Student: The target is a TIGR03085 family metal-binding protein from Acidimicrobiales: MTPDIDLRERAELCDLFDALGPDAPTLCGDWTTADLAAHLVVRERDPVALPGILLGGRFEGLAEKAMARELEGRGYEAVVERVRRGPPPGPTALRPVGRLTNTIEFVVHHEDVRRPAGQGPRPDDAALQDAVWDLLGRGGRLLAARARLGGAGLTLVRPGSEPVVAHRAGDLGTATLTGDPVEVLLHLYGRPQVAEAELGGDPAAVARVGGASFGI

The starting design is a 64-residue minibinder: MGPLNEEDRNFLALFKLDTAGLSKAQMIAWYNIYKKQAKIEKDPKLRRAFEISAAYFEEVLANL

The two are predicted to dock like this:
Amino acid sequence: MTPDIDLRERAELCDLFDALGPDAPTLCGDWTTADLAAHLVVRERDPVALPGILLGGRFEGLAEKAMARELEGRGYEAVVERVRRGPPPGPTALRPVGRLTNTIEFVVHHEDVRRPAGQGPRPDDAALQDAVWDLLGRGGRLLAARARLGGAGLTLVRPGSEPVVAHRAGDLGTATLTGDPVEVLLHLYGRPQVAEAELGGDPAAVARVGGASFGI
Amino acid sequence: MGPLNEEDRNFLALFKLDTAGLSKAQMIAWYNIYKKQAKIEKDPKLRRAFEISAAYFEEVLANL
Repeated sequence: MTPDIDLRERAELCDLFDALGPDAPTLCGDWTTADLAAHLVVRERDPVALPGILLGGRFEGLAEKAMARELEGRGYEAVVERVRRGPPPGPTALRPVGRLTNTIEFVVHHEDVRRPAGQGPRPDDAALQDAVWDLLGRGGRLLAARARLGGAGLTLVRPGSEPVVAHRAGDLGTATLTGDPVEVLLHLYGRPQVAEAELGGDPAAVARVGGASFGI
Repeated sequence: MGPLNEEDRNFLALFKLDTAGLSKAQMIAWYNIYKKQAKIEKDPKLRRAFEISAAYFEEVLANL
């Protein structure tokens, strides 16, 4: 039985937060590890965050003020512990809700901390790669639809697996994104500079896909 | 709530995937939150998403 990857990635991200301290860089713009940890607390404890996330919008503005209050009121180590534990138990707790969103969020943000710290891809982590590939197969078309790809087809390719048609081609032809599942996910979520995935295919479709982001 | 357009259907499909593991108690709690948020949310896209989310939980709960 495959473990819940979002829970494992949460724990490992929090271990990395502990190891690096609050001032390490992330791939999230100018955010440090402290900023990212506070973001994760605020996002998980806002009961209305899920619909906003699924629309593809960013949780910004008021989130920044809440992030600052979280850090000032508690300090970094306490914020990391709140990420690790997740929202308090109860009917409004997001666990186990948001499994698609939680998997994307913790896998991508784990890499957002790992890559600037000098860590590379994880091709030998079969449980992780398989879980991300299953996610892309189950949700990839729905996630791609909100990215407004228009006439640009998008096919995801994991070598050795059946391709995932995330968006059917129209007048711009097809772009293909090839690599290990985590690298494909990173590219789709706006981290192409570290993603070891190849975007190729019809030039107009490639341009449209390359200019789009799936969010987060 | 009015008829669902393509964007609404895409949102609902993602919402179903992401909420598949909720208990009855969780669905009741989130239903109530989204009903309240739909009344006060000023952004029409987000308000619509709250309405769809609440309507989905209402339908699921009615069929339990």

How does it sit?

Tutor: All structures and binding changes here are computed predictions, not observations. On the binder's first helix, Phe11, Leu14 and Phe15 cover a hydrophobic patch including target Leu50, Pro51, Leu54 and Leu55. The second helix sets Trp30 against target Pro47, and Tyr34 against target Pro51. The third adds Leu46, Ala49 and Phe50. This is our reference until a step improves on it.

Student: What does G21S/L22F do?

Tutor: The modelled interaction gets much weaker. In the reference, binder loop residues Gly21 and Leu22 lie by target Pro96 and Val97. Larger side chains may crowd that loop, but the variant has no reliable pose.

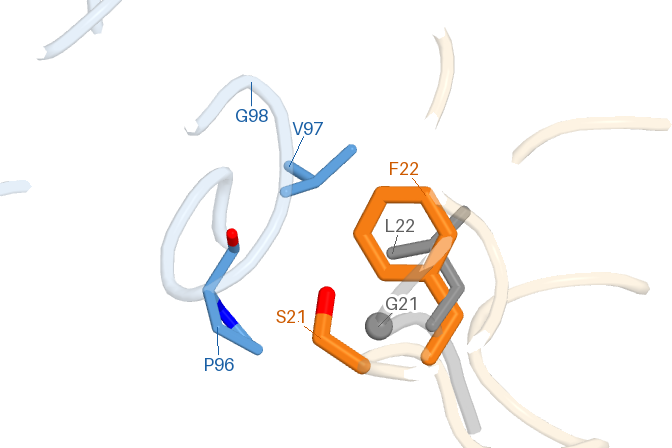
G21S/L22F on the reference pose, with old side chains gray, new ones orange, and target Pro96, Val97 and Gly98 blue. In every panel, a dashed line is a polar contact in that particular model; the description keeps to bonds found in a majority of the models.

Student: And A13W/Y34I/A49F?

Tutor: Much weaker in the model. Binder Ala13 and Ala49 rest against target Leu142 and Leu55, perhaps leaving little room for rings. Without a dependable structure, losing binder Tyr34 is just as plausible a cause.

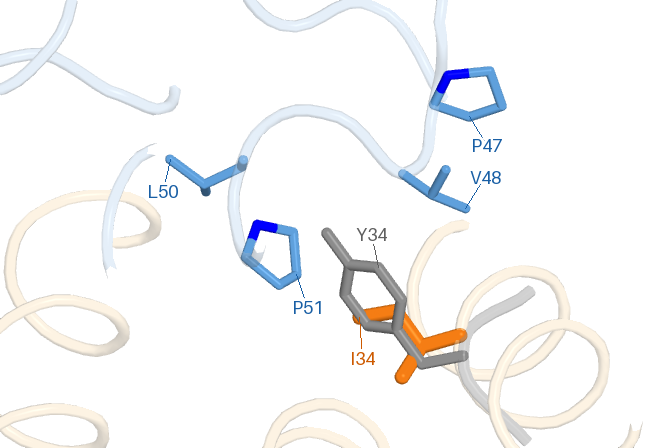
Y34I on the reference pose, near target Pro47 and Pro51.

Student: What about L14S/F15M?

Tutor: Predicted binding weakens sharply. Binder Leu14 and Phe15 both meet target Leu54, and a small polar serine probably covers that greasy surface poorly. The new placement is uncertain.

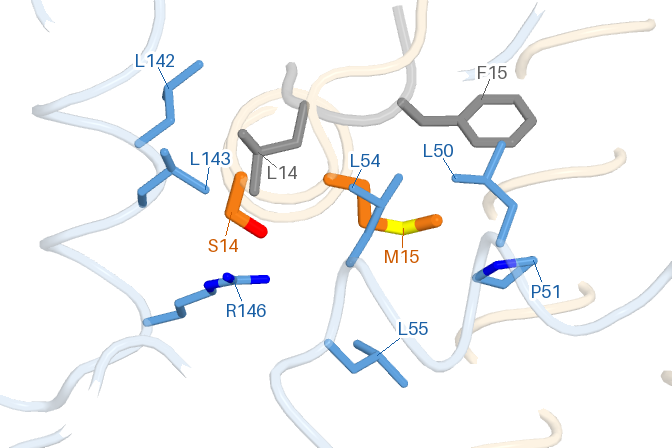
L14S/F15M on the reference pose, by target Leu50, Leu54 and Leu142.

Student: How does Q26L/A29I/S53E fare?

Tutor: The modelled interaction is far weaker, with no clear pose. Leucine cannot reproduce binder Gln26's hydrogen bond to the target Arg95 backbone. The other swaps put bulk near target Pro91 and charge near Pro51, so any could contribute.

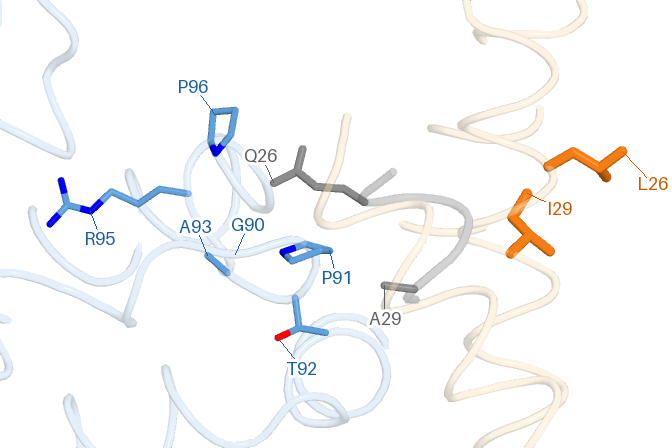
Q26L/A29I on the reference pose, near target Pro91 and Arg95.

Student: And L14W/A25T?

Tutor: This step weakens the computed interaction. Binder Leu14 nestles among target Leu54, Leu142 and Leu143, while binder Ala25 only grazes target Pro91. Tryptophan may fit the leucines badly, though its placement is unresolved.

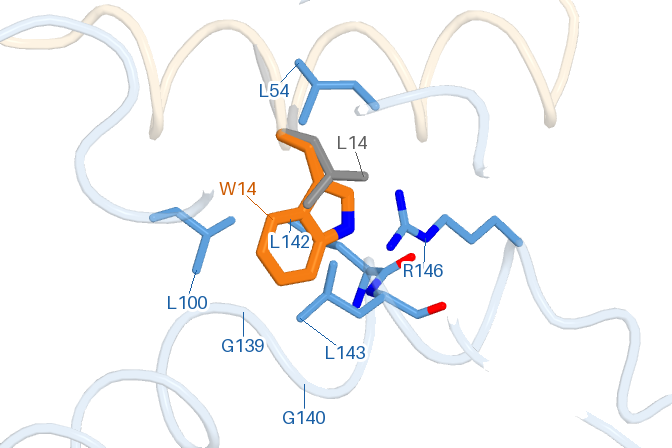
L14W on the reference pose, among target Leu54, Leu142 and Leu143.

Student: What comes of L46F/A49S?

Tutor: A much weaker modelled interaction. Binder Leu46 and Ala49 make nonpolar contacts with target Pro51 and Leu55. A ring and a hydroxyl could upset that fit, but no trustworthy pose shows how.

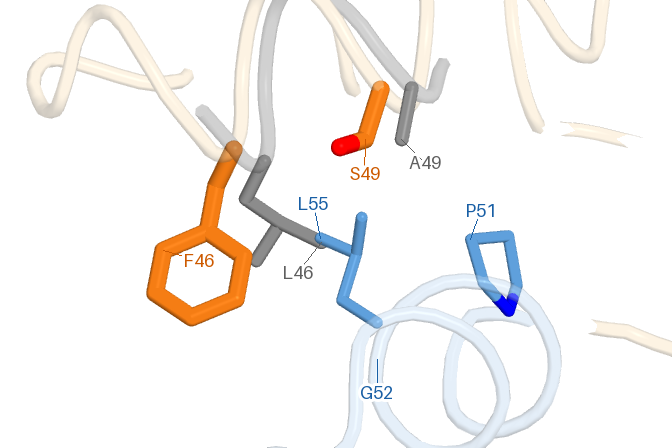
L46F/A49S on the reference pose, beside target Pro51 and Leu55.

Student: What about L22I/Q26R?

Tutor: Binding is predicted to weaken. The swaps alter binder Leu22, which leans on target Val97, and binder Gln26, which bonds to target Arg95. The new contacts are too uncertain to explain the loss.

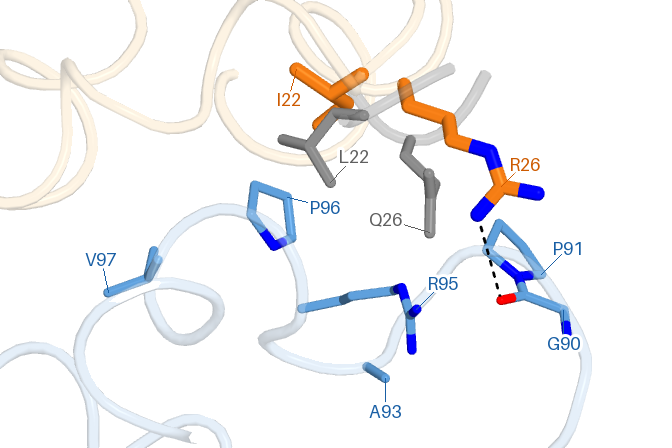
L22I/Q26R near target Pro91, Arg95 and Val97.

Student: And L17Y/Y34H?

Tutor: The modelled interaction gets weaker, without a settled pose. Binder Leu17 only brushes the target, whereas Tyr34 lies against target Pro51, which the smaller, more polar histidine may cover less well.

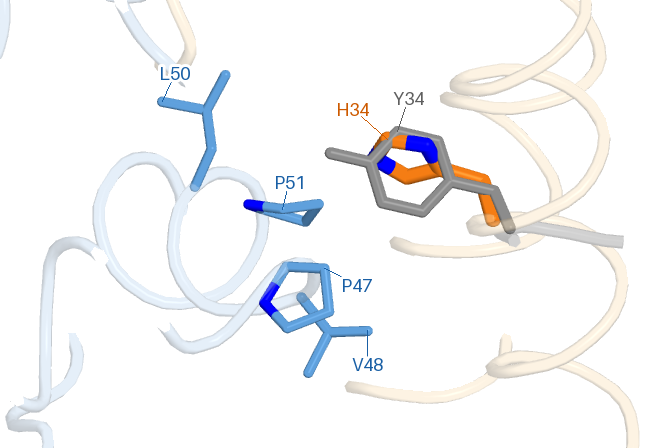
Y34H on the reference pose, by target Pro47 and Pro51.

Student: How about L17W/L22I/F50L?

Tutor: It comes out much weaker in the prediction. Binder Phe50's ring, which meets target Val48 and Pro51, is removed, while position 17 gains bulk. The variant cannot be placed reliably, and no swap is isolated.

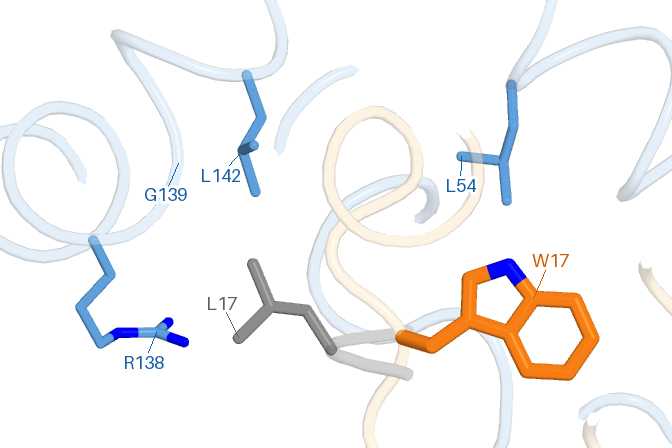
L17W on the reference pose, near target Arg138, Gly139 and Leu142.

Student: What does L17M/A55S do?

Tutor: The modelled interaction gets stronger, and this becomes the reference. Binder Met17 settles against target Thr101 and Leu142, where leucine made only glancing contact, although binder Trp30 loses target Thr92. Binder position 55 has no lasting contact either way, so flexible methionine is the likelier, though unproven, cause.

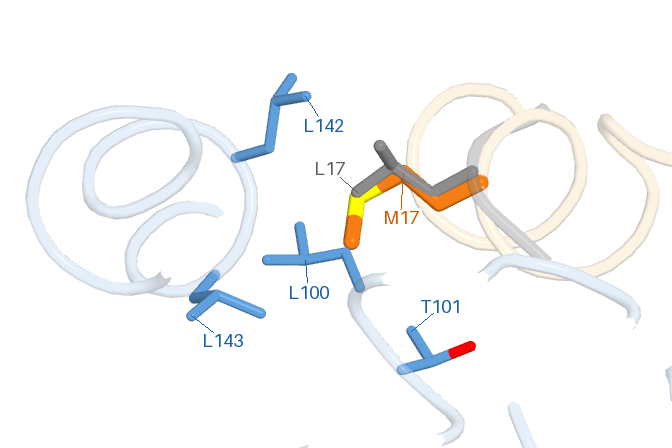
L17M, with the old binder laid onto the new pose, by target Thr101 and Leu142.

Student: And F11W/Y34W/A49L?

Tutor: Predicted binding becomes far weaker. In this reference, binder Tyr34 hydrogen-bonds to the target Pro47 backbone, while binder Phe11 and Ala49 share target Leu55. Enlarging all three may overcrowd the interface, though no firm pose emerges.

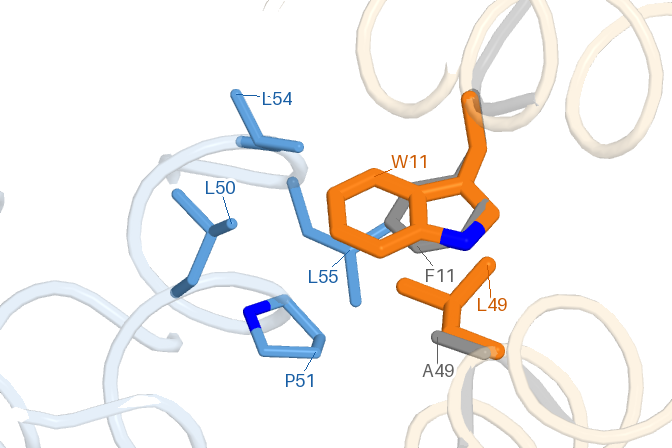
F11W/A49L on the reference pose, near target Pro51, Leu54 and Leu55.

Student: What about F11Y/D18Q?

Tutor: This step strengthens the modelled interaction, and both swaps carry forward. Binder Tyr11 keeps phenylalanine's contacts. Binder Asp18, by now salt-bridged to target Arg43, gives way to a glutamine that hydrogen-bonds to both that arginine's side chain and its backbone. The pose shifts, bringing binder Met17 onto target Val97 and binder Gly21 into a backbone hydrogen bond with target Gly90. Together these may outweigh the lost charge pair.

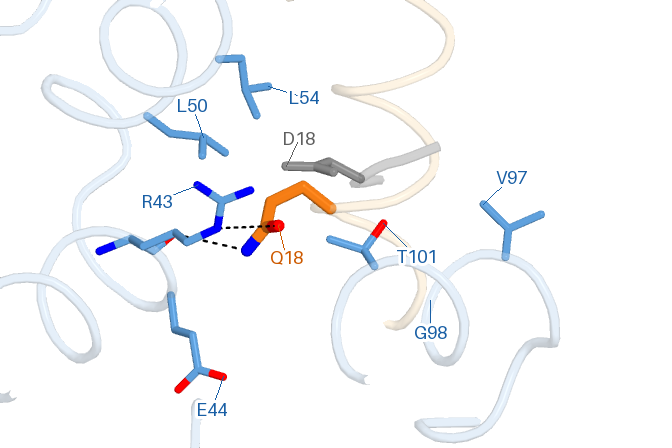
D18Q beside target Arg43 and Leu50.

Student: How does Y34L/F50Y fare?

Tutor: The computed interaction is much weaker. Binder Leu34 lacks tyrosine's hydrogen bond to target Pro47 and touches target Val48 instead. The binder sits differently, with its Tyr50 against target Val48 and Leu62 rather than Pro51, suggesting a lost anchor.

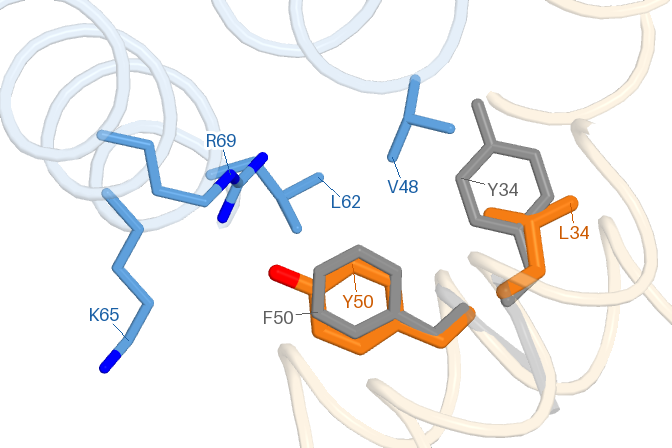
Y34L/F50Y, with the old binder laid onto the new pose, near target Val48 and Leu62.

Student: And G2E/Q26R/F50Y?

Tutor: Stronger in the model, making this the reference. Binder Tyr50 stays on target Pro51 and hydrogen-bonds to the Val48 backbone. Binder Arg26 bonds to the target Glu44 backbone, whereas glutamine merely skimmed target Pro88. Binder Glu2 makes no stable contact, and Met17 leaves target Val97. Both Q26R and F50Y appeared in losing steps, so their companion swaps or the pose probably matter.

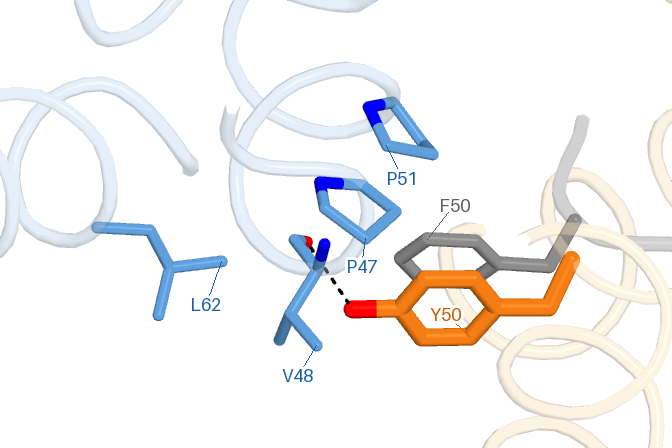
F50Y beside target Val48 and Pro51.

Student: What comes of I33V/L46A/L64V?

Tutor: The modelled interaction weakens. Binder Val33 still reaches target Pro47, but Ala46 loses target Pro51 and Val64 loses target Pro91. Binder Met27 and Lys45 also shed contacts. The shorter side chains seem to leave gaps.

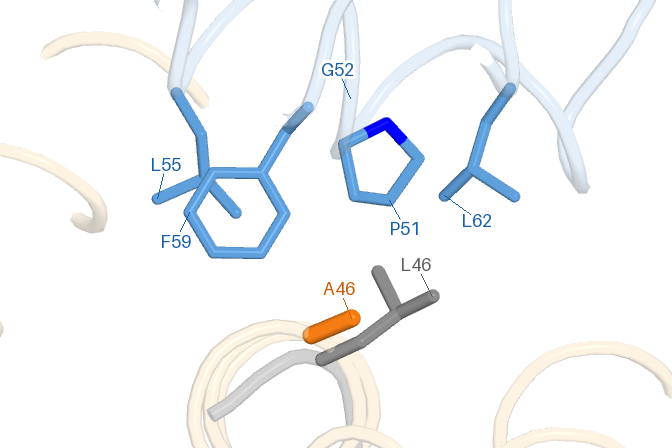
L46A near target Pro51 and Phe59.

Student: What about Q18F/A20N?

Tutor: Predicted binding gets much weaker. Binder Phe18 gives up the hydrogen bond to target Arg43 and lies on target Leu50, Pro51 and Leu54 in a different pose. Binder Asn20 loses alanine's contact with target Val97. Either change could displace the binder.

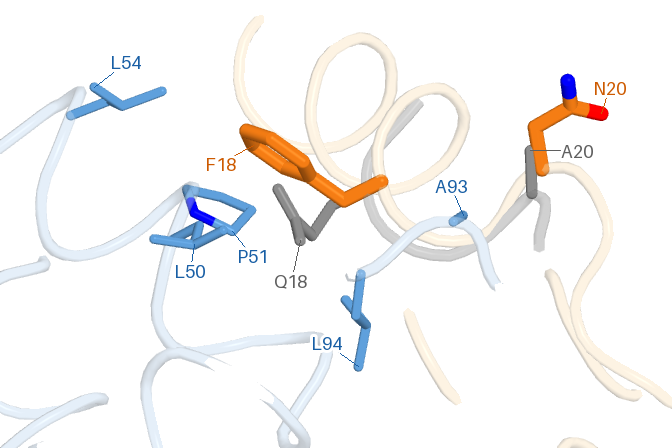
Q18F/A20N, with the old binder laid onto the new pose, near target Leu50, Leu54 and Ala93.

Student: Which design is best overall?

Tutor: The one carrying G2E/F11Y/L17M/D18Q/Q26R/F50Y/A55S, whose modelled interaction is much stronger than the starting design's, with a confidently predicted interface.

Its sequence is: MEPLNEEDRNYLALFKMQTAGLSKARMIAWYNIYKKQAKIEKDPKLRRAYEISASYFEEVLANL

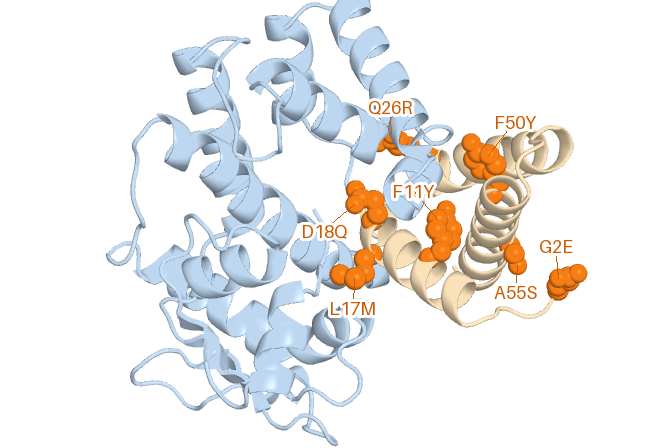
The final complex, with the target pale blue, the binder pale orange and changed side chains as orange spheres.

Student: So what does this target want from a binder?

Tutor: The predictions favor hydrophobic cover for the target's Pro47 to Phe59 stretch, using aromatics at binder positions 11, 15, 30, 34 and 50 and leucines at 14 and 46, plus flexible Met17 against target Leu142. They also favor well-placed hydrogen bonds: binder Gln18 to target Arg43, and binder Arg26, Tyr34 and Tyr50 to the target backbone.

They disfavor enlarging binder Ala49, replacing Leu14, Leu22, Tyr34 or Leu46, and putting aromatics at 17 or 18. Those swaps all came with others, so each warning is an inference.